# Antibody Fv variants against an IDEAL domain-containing protein

Target, an IDEAL domain-containing protein: MIYEKACNVTMDQVIAALKRKDAEERIPVLRYELDYELATLYDALLEEDKAQIKRSKERLKKLRREMLLLEV

Starting Fv, with heavy (HC) and light (LC) chains each numbered sequentially: VH: QVQLVQSGAEVKKPGASVKVSCKASGYTFTSVHIHWVRQAPGQGLEWMGMINPKKGKTKYHQNFKDRVTMTRDTSISTAYMELSRLRSDDTAVYYCARRNAGFKSLGAWLYWGQGTTVTVSS VL: DIVMSQSPSSLSASVGDRVTITCKSSQSLYLSGYRLNYLAWYQQKPGKSPKLLIYWASSRESGVPDRFSGSGSGTDFTLTISSLQPEDFATYYCQQTLGLATFGQGTKLEIK

Predicted structure:
């Protein structure tokens, strides 16, 4: 299970944003980085790479905060 | 175009080892794990393990971890699965596979090798 | 290991029939924070590699005909083929993608 409560950004919110086409068109670089980091986290969870899990969660928190600052 | 091309069929005696290769093309080889699955004749799919091709880190299913070794050579974008101390019930088709790119459809395996038939007989 | 149980093991049907195949997992594949079920369906024809049909329980992979649909949540999942075509006679597998992959034992769909 992804650690939703331990993260300031819910994974549901990130996935919903990635599914919306208009969001992908408006902030494409940030979308790409979120998509990459979510995939990295999935792989890290499968191999139980605790260090990568921690790094990926921190990067996702930062990326979500940057998305919030860019939204109008 | 993503492609996984496996080595050819093998016939082995019990007690031998087999090493199957899986050459990747059409994407950055180190960006995604390679999984290995086998399928005995008339049977279902059995996950054997995976390798992180960037770091070389592996995870094996408990049924195979004493006999399987997964490796890769990043210079030729190739993953390998070696199964030792072969038994007749290791006769199967062996597949490599990888997940879809990006988070959309994450976890599902769109890309499979063509399979390598390994026959173990006395 | 997350155990995946498919039923039926085999099924005979005619072109044009509606068929359903069920898959049950030993633990929930639903992550509420993601609103996703980590369940995939594959089609496999003799001598061929599995072909991905459905991911996240209900999303069709690109190029898959809309007669294929997936449904279900948690532990109970269904693959439905609404009107069988001659090319649909194959073996079908479910796979959980929440953890280290495990597959159902397969359902062989044969022409009646």
């Amino acid at each position: 299970m992804i650690y939703e409560k331990a993260c300031n950004v819910t994974m549901d919110q990130v996935i919903a944003a990635l599914k919306r086409k208009d969001a992908e068109e408006r902030i494409p670089v940030l979308r790409y980085e979120l998509d990459y980091e979510l995939a990295t986290l999935y792989d890290a969870l499968l191999e139980e790479d605790k260090a990568q899990i921690k790094r990926s969660k921190e990067r996702l928190k930062k990326l979500r905060r940057e998305m919030l600052l860019l939204e109008v | 175009q993503v492609q996984l091309v496996q080595s050819g069929a093998e016939v082995k005696k019990p007690g031998a080892s087999v090493k199957v290769s899986c050459k990747a093309s059409g994407y950055t080889f180190t960006s995604v794990h390679i999984h290995w699955v086998r399928q005995a004749p008339g049977q279902g799919l059995e996950w054997m393990g995976m390798i992180n091709p960037k770091k070389g880190k592996t995870k094996y299913h408990q049924n195979f971890k004493d006999r399987v070794t997964m490796t890769r050579d990043t210079s030729i974008s190739t993953a390998y699965m070696e199964l030792s101390r072969l038994r007749s019930d290791d006769t199967a088709v062996y597949y490599c596979a990888r997940r879809n790119a990006g988070f959309k459809s994450l976890g599902a395996w769109l890309y499979w090798g063509q399979g390598t038939t390994v026959t173990v007989s006395s | 290991d997350i155990v995946m149980s498919q039923s039926p093991s085999s099924l005979s049907a005619s072109v044009g029939d509606r068929v359903t195949i069920t898959c049950k997992s030993s633990q929930s594949l639903y992550l509420s924070g993601y609103r996703l079920n980590y369940l995939a369906w594959y089609q496999q024809k003799p001598g061929k590699s599995p072909k991905l049909l459905i991911y996240w329980a209900s999303s069709r992979e690109s190029g898959v005909p809309d007669r294929f649909s997936g449904s279900g949540s948690g532990t109970d999942f269904t693959l439905t083929i609404s009107s069988l075509q001659p090319e649909d006679f194959a073996t079908y597998y479910c796979q959980q993608t929440l953890g280290l992959a495990t597959f159902g034992q397969g359902t062989k769909l044969e022409i009646k």

Every structure here is a computed model, and every binding outcome is a prediction drawn from it rather than a measurement.

## Design 1: LC Gly33 to Phe

With LC Gly33 changed to Phe, the Fv is predicted to bind much like the starting sequence, which remains the reference. In CDR-L1, a backbone hydrogen bond with target Asp12 gives way to ring packing against target Leu41 and Leu60. The pose shifts, bringing LC Tyr34 onto target Leu41 and taking LC Leu100 off target Leu46. These gains and losses may cancel.

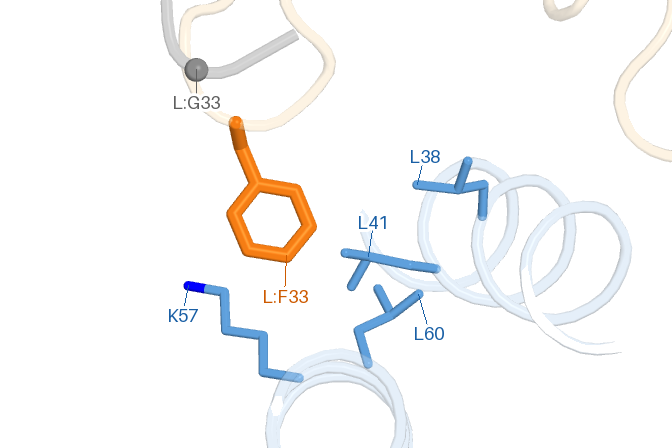
LC Gly33 (gray) to Phe (orange), with target Leu38, Leu41, Lys57 and Leu60 (blue) and the old binder overlaid on the new pose. Throughout, dashed lines are the polar contacts of just the one model drawn; only those that persist from model to model count as bonds in the text.

## Design 2: LC Leu36 to Tyr

For the LC Leu36 to Tyr variant, predicted binding strength holds roughly steady. The CDR-L1 leucine rests against target Ile15, whereas tyrosine finds no lasting partner, and HC Phe103 loses its backbone hydrogen bond to target Asp35. Neither contact appears decisive in this background. The reference is unchanged.

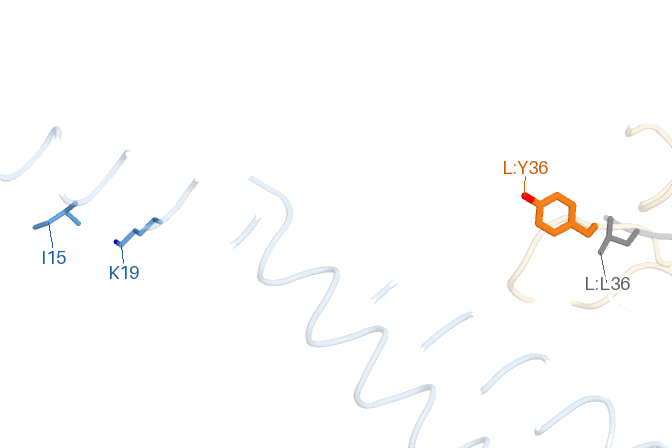
LC Leu36 to Tyr, with target Ile15 and Lys19.

## Design 3: LC Leu31 to His

In the LC Leu31 to His variant, the modelled association with the target is stronger than in the reference. Neither residue makes a stable target contact from this CDR-L1 position. The only gain lies on the other chain, where HC His33 now packs against target Glu47, so the contacts offer no direct explanation. This design becomes the reference.

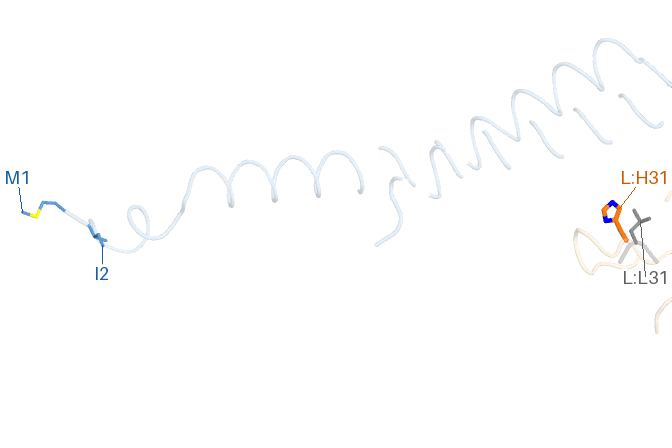
LC Leu31 to His, with target Met1 and Ile2.

## Design 4: HC His33 to Leu and LC Gly33 to Phe

The variant combining HC His33 to Leu with LC Gly33 to Phe is expected to bind more tightly than the reference. In CDR-H1, leucine keeps the packing against target Asp43 and Glu47 but gives up histidine's hydrogen bond to the latter. LC Gly33 has no stable contact in the reference, whereas phenylalanine lies against target Leu41, Lys57 and Leu60, whose aliphatic carbons suit a nonpolar ring.

LC Tyr34 also gains hydrogen bonds to the target backbone at Leu38 and Tyr42, and HC Asn52 settles against target Glu47, while LC Leu100 leaves target Leu46. Neither mutation is isolated in this background, so the gain belongs to the pair. Both enter the reference.

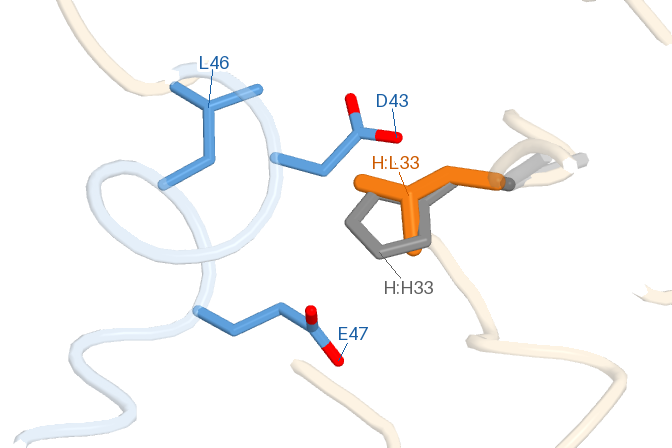
HC His33 to Leu, with target Asp43, Leu46 and Glu47.

## Design 5: HC Leu33 to Lys

For the HC Leu33 to Lys variant, the computed interface is far worse. Lysine preserves leucine's packing and adds a salt bridge to target Glu47 and a hydrogen bond to the backbone of target Asp43. Elsewhere, HC Lys55 approaches the similarly charged target Arg55. The contacts do not readily explain so large a loss, though stripping water from lysine's compact charged group may be costly. Leucine stays.

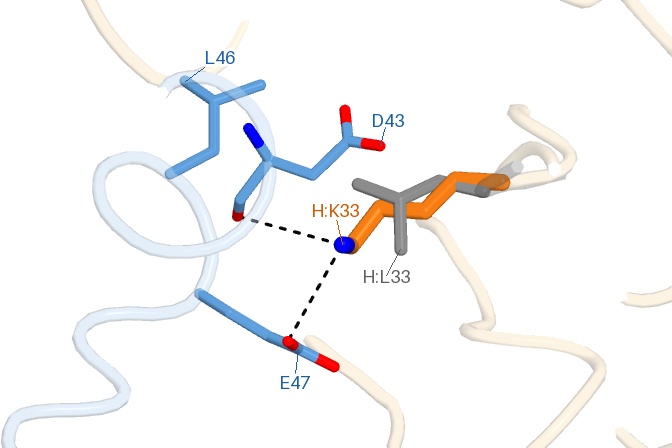
HC Leu33 to Lys, with target Asp43, Leu46 and Glu47.

## Design 6: HC Arg99 to Leu

With HC Arg99 changed to Leu, predicted binding strength falls. The CDR-H3 arginine lies along target Ala39 and Tyr42 and forms a salt bridge with target Asp43. Leucine keeps only the tyrosine contact. A new hydrogen bond from HC Lys59 to the backbone of target Leu46 apparently cannot replace the lost charge pair and packing, and arginine is retained.

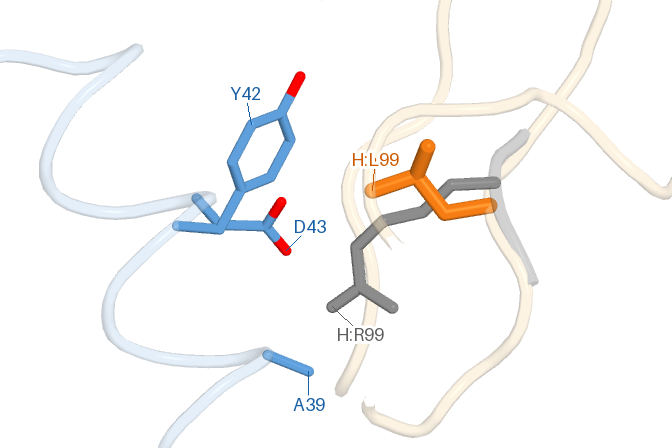
HC Arg99 to Leu, with target Ala39, Tyr42 and Asp43.

## Design 7: LC Gly99 to Trp

In the LC Gly99 to Trp variant, modelled binding is much weaker than in the reference. The CDR-L3 glycine only grazes target Leu46. Tryptophan covers that residue and target Glu48, and HC Leu33 also reaches target Leu46. The added contacts leave the loss unexplained, although the loop may need glycine's small size or backbone freedom. The mutation is dropped.

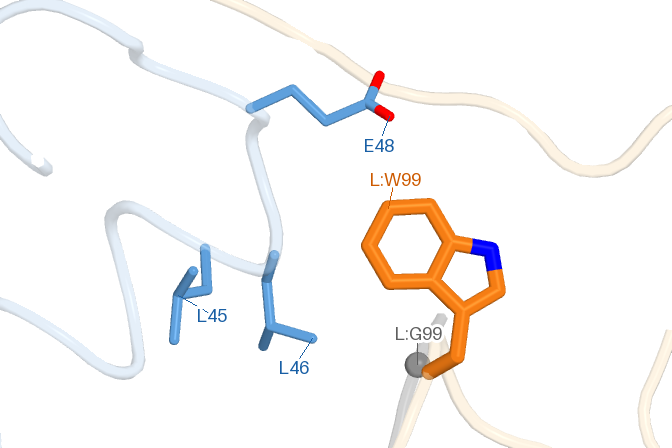
LC Gly99 to Trp, with target Leu45, Leu46 and Glu48.

## Design 8: HC Leu106 to Trp and HC Gly107 to Phe

The variant carrying HC Leu106 to Trp and HC Gly107 to Phe is expected to bind far less tightly than the reference. In CDR-H3, tryptophan keeps leucine's contacts with target Ala39 and Tyr42, reaches target Leu38 and hydrogen-bonds to target Asp35. Phenylalanine presses against target Tyr42, which glycine only brushes.

However, packing is lost between HC Leu33 and target Glu47, HC Arg99 and target Tyr42, and LC Phe33 and target Lys57. The combined bulk may unseat the wider interface. Neither mutation is kept.

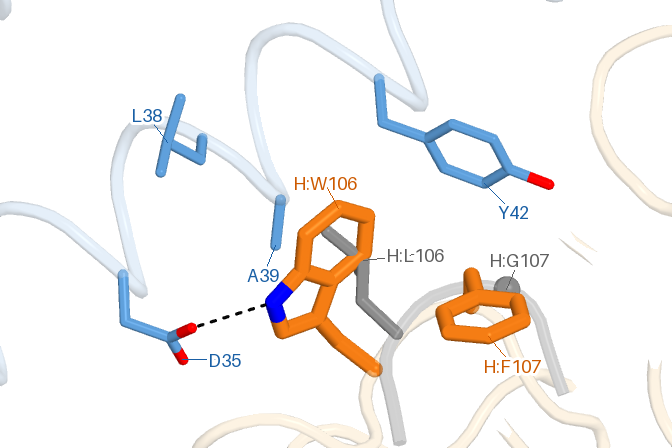
HC Leu106 to Trp and HC Gly107 to Phe, with target Asp35, Leu38, Ala39 and Tyr42 and the old binder overlaid on the new pose.

## Design 9: LC Thr97 to Ile

With LC Thr97 changed to Ile, the Fv is predicted to bind about as before. This CDR-L3 position hydrogen-bonds to target Tyr42 through its backbone, which probably explains why another branched side chain is tolerated. HC Leu33 gains contact with target Leu46 without evident benefit, and the reference keeps threonine.

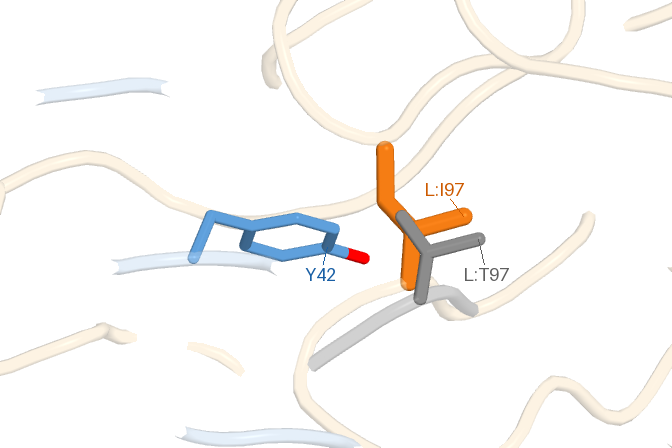
LC Thr97 to Ile, with target Tyr42.

## Design 10: HC Leu33 to Asn and LC Thr97 to Asp

For HC Leu33 to Asn together with LC Thr97 to Asp, computed binding strength drops sharply. Asparagine trades packing against target Asp43 and Glu47 for a hydrogen bond to the glutamate. Aspartate retains the backbone hydrogen bond to target Tyr42 and adds another to the same residue. A negative charge may be unwelcome near this acidic surface, but the pair does not separate the two effects. Both are set aside.

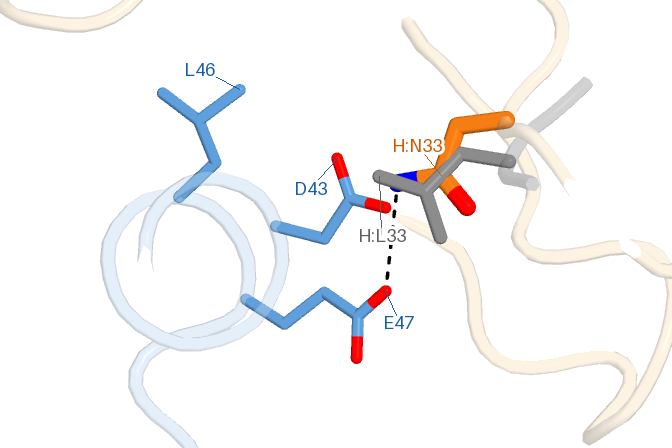
HC Leu33 to Asn, with target Asp43, Leu46 and Glu47.

## Design 11: HC Gly107 to Tyr

In the HC Gly107 to Tyr variant, the predicted association is far weaker than in the reference. Glycine sits at the edge of contact with target Tyr42, and the variant cannot be placed reliably enough to assign new contacts. Lack of room for a ring is a plausible but unconfirmed cause. Glycine stays.

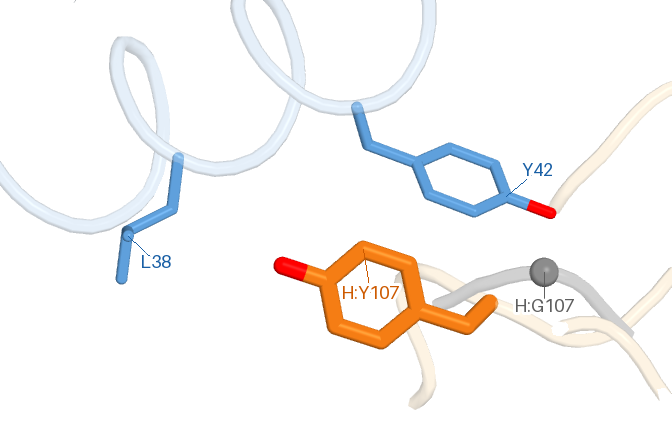
HC Gly107 to Tyr, with target Leu38 and Tyr42.

## Design 12: LC Tyr38 to Met

The LC Tyr38 to Met variant is expected to bind more tightly than the reference. Both CDR-L1 side chains contact target Tyr42, but the slimmer, flexible methionine may let neighbouring loops seat better. LC Leu100 regains target Leu46, and HC Lys59 hydrogen-bonds to that residue's backbone, although HC Lys55 moves near the positive target Arg55. This design becomes the reference.

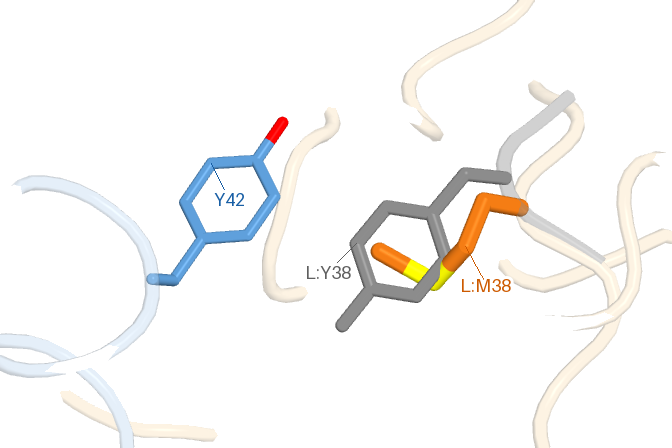
LC Tyr38 to Met, with target Tyr42.

## Design 13: HC Leu33 to Asn

For HC Leu33 to Asn alone, the modelled interface binds about as well as that of the reference. A hydrogen bond to target Glu47 again replaces leucine's packing, and HC Lys59 loses its bond to the backbone of target Leu46. This tolerance points toward LC Asp97, or the combination, as the problem in design 10, though the backgrounds differ. Leucine is retained.

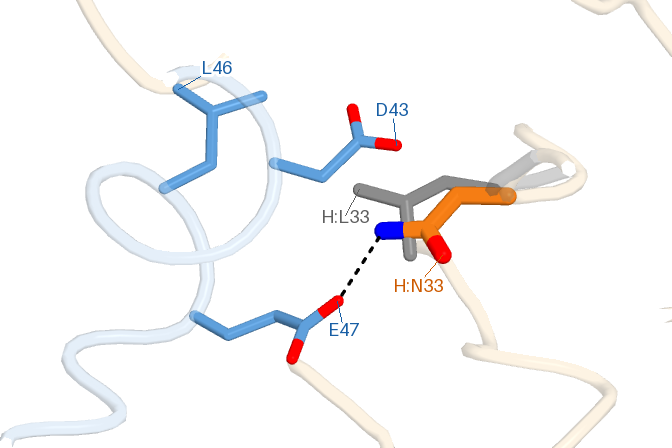
HC Leu33 to Asn, with target Asp43, Leu46 and Glu47.

## Design 14: HC Leu33 to Arg

With HC Leu33 changed to Arg, predicted binding strength is essentially maintained. Arginine still rests against target Asp43 and forms salt bridges with it and target Glu47. Meanwhile, HC Asn52 loses its hold on that glutamate, and HC Lys57 no longer bonds to the glutamate's backbone. The new charge pairs appear to displace existing interactions for no net gain, and the reference stands.

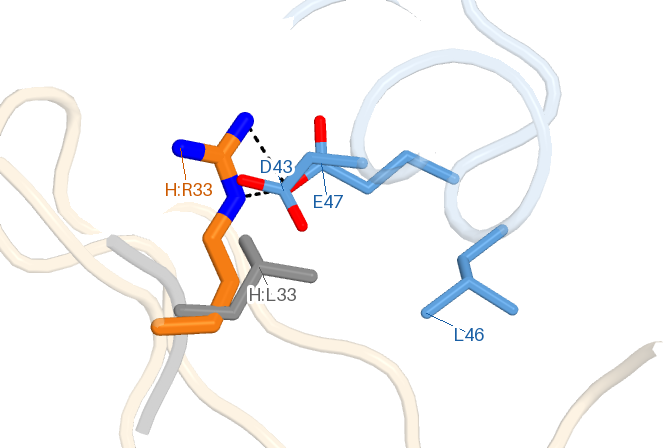
HC Leu33 to Arg, with target Asp43, Leu46 and Glu47.

## Design 15: HC Leu106 to Asn and LC Phe33 to Gly

In the variant with HC Leu106 to Asn and LC Phe33 to Gly, computed binding is much weaker than in the reference. Leucine's packing against target Ala39 and Tyr42 dwindles to glancing contact with target Leu38 and Tyr42, while glycine leaves target Leu41, Lys57 and Leu60 without the ring. HC Arg99 gains packing against target Asp43 but loses its hydrogen bond to the backbone of target Ala39. Reduced nonpolar contact probably drives the loss, though each mutation's share is unknown. Neither is kept.

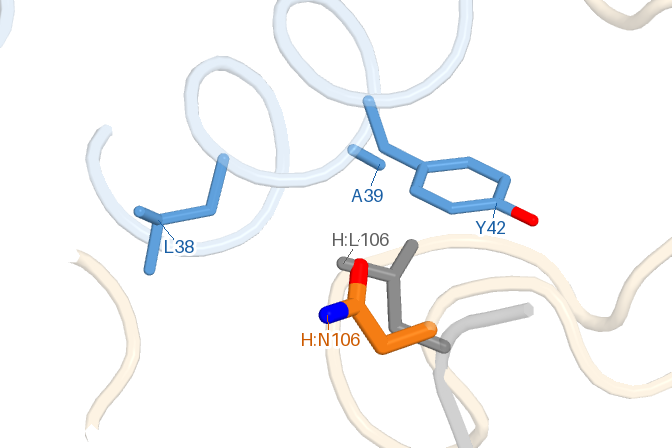
HC Leu106 to Asn, with target Leu38, Ala39 and Tyr42.

## Design 16: HC Met50 to Asp

The HC Met50 to Asp variant is expected to bind less tightly than the reference. The CDR-H2 methionine spans target Leu46 and Glu47, whereas aspartate holds neither, and HC Lys59 loses its bond to the target backbone. A short, negative side chain seems poorly matched to a leucine and a glutamate. Methionine stays.

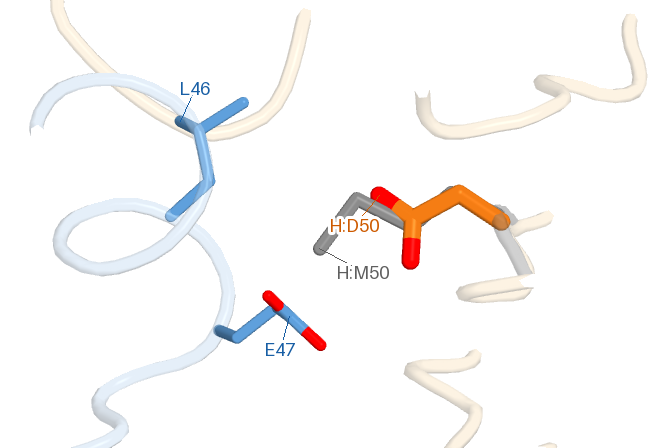
HC Met50 to Asp, with target Leu46 and Glu47.

## Design 17: HC Gly107 to Ser

With HC Gly107 changed to Ser, the Fv is predicted to bind worse. Serine makes fuller contact with target Tyr42 than glycine does, but LC Leu100 separates from target Leu46. Even a small side chain may therefore disturb the shape or seating of CDR-H3. The reference is unchanged.

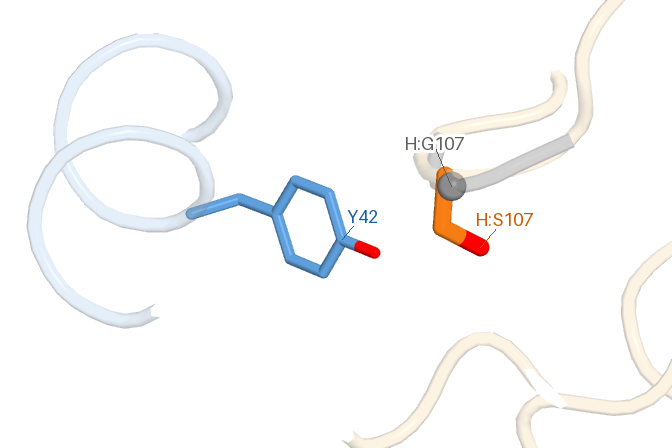
HC Gly107 to Ser, with target Tyr42.

## Design 18: HC Phe103 to Tyr and HC Gly107 to Ile

For HC Phe103 to Tyr combined with HC Gly107 to Ile, modelled binding strength falls steeply. The CDR-H3 tyrosine keeps phenylalanine's backbone hydrogen bond and packing with target Asp35 but loses target Leu38. Isoleucine leans on target Tyr42, and LC Leu100 again leaves target Leu46. The result resembles other replacements of HC Gly107, although the tyrosine may also contribute. Neither mutation is adopted.

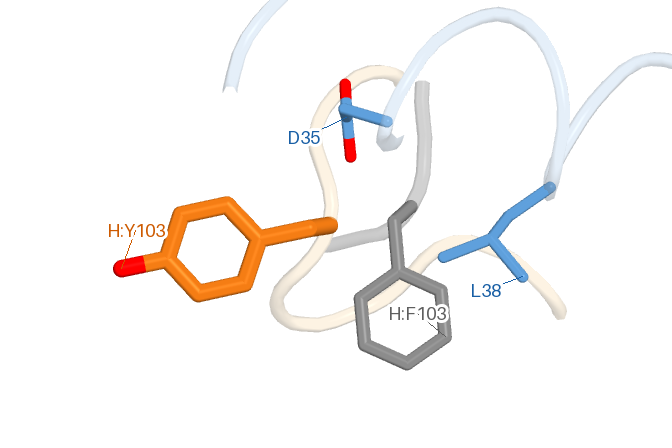
HC Phe103 to Tyr, with target Asp35 and Leu38.

## Retained mutations and target preferences

Design 12 is the best overall, carrying HC His33 to Leu, LC Leu31 to His, LC Gly33 to Phe and LC Tyr38 to Met. It is predicted to bind far better than the starting Fv, and its interface is modelled with moderate confidence.

Final Fv: VH: QVQLVQSGAEVKKPGASVKVSCKASGYTFTSVLIHWVRQAPGQGLEWMGMINPKKGKTKYHQNFKDRVTMTRDTSISTAYMELSRLRSDDTAVYYCARRNAGFKSLGAWLYWGQGTTVTVSS VL: DIVMSQSPSSLSASVGDRVTITCKSSQSLYHSFYRLNMLAWYQQKPGKSPKLLIYWASSRESGVPDRFSGSGSGTDFTLTISSLQPEDFATYYCQQTLGLATFGQGTKLEIK

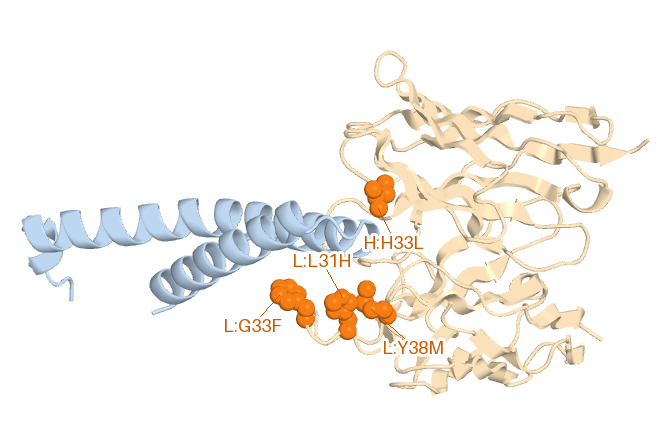
The final complex, with the target in pale blue, the binder in pale orange and side chains that differ from the start as orange spheres.

The predictions favor nonpolar side chains of moderate size around the helical target residue Tyr42, supplied by HC Leu106 and LC Met38. Aromatic rings flank this centre, with LC Phe33 on target Leu41, Lys57 and Leu60, HC Phe103 on target Asp35 and Leu38, and LC Tyr34 hydrogen-bonded to the helix backbone. HC Met50 and LC Leu100 give target Leu46 nonpolar cover. LC His31 is also favored, for reasons the contacts do not reveal.

Along the acidic stretch, the models favor HC Arg99 opposite target Asp43, and they place HC Asn52, Lys55, Lys57 and Lys59 against target Glu47 to Asp49. Further salt bridges bring no predicted benefit at HC position 33, which accepts leucine, asparagine or arginine but fares badly with lysine. The predictions argue against aspartate at HC position 50 and, less certainly, at LC position 97. They also favor leaving HC Gly107 and LC Gly99 in place, since every tested variant that replaces either is predicted to bind worse, even when it adds contacts.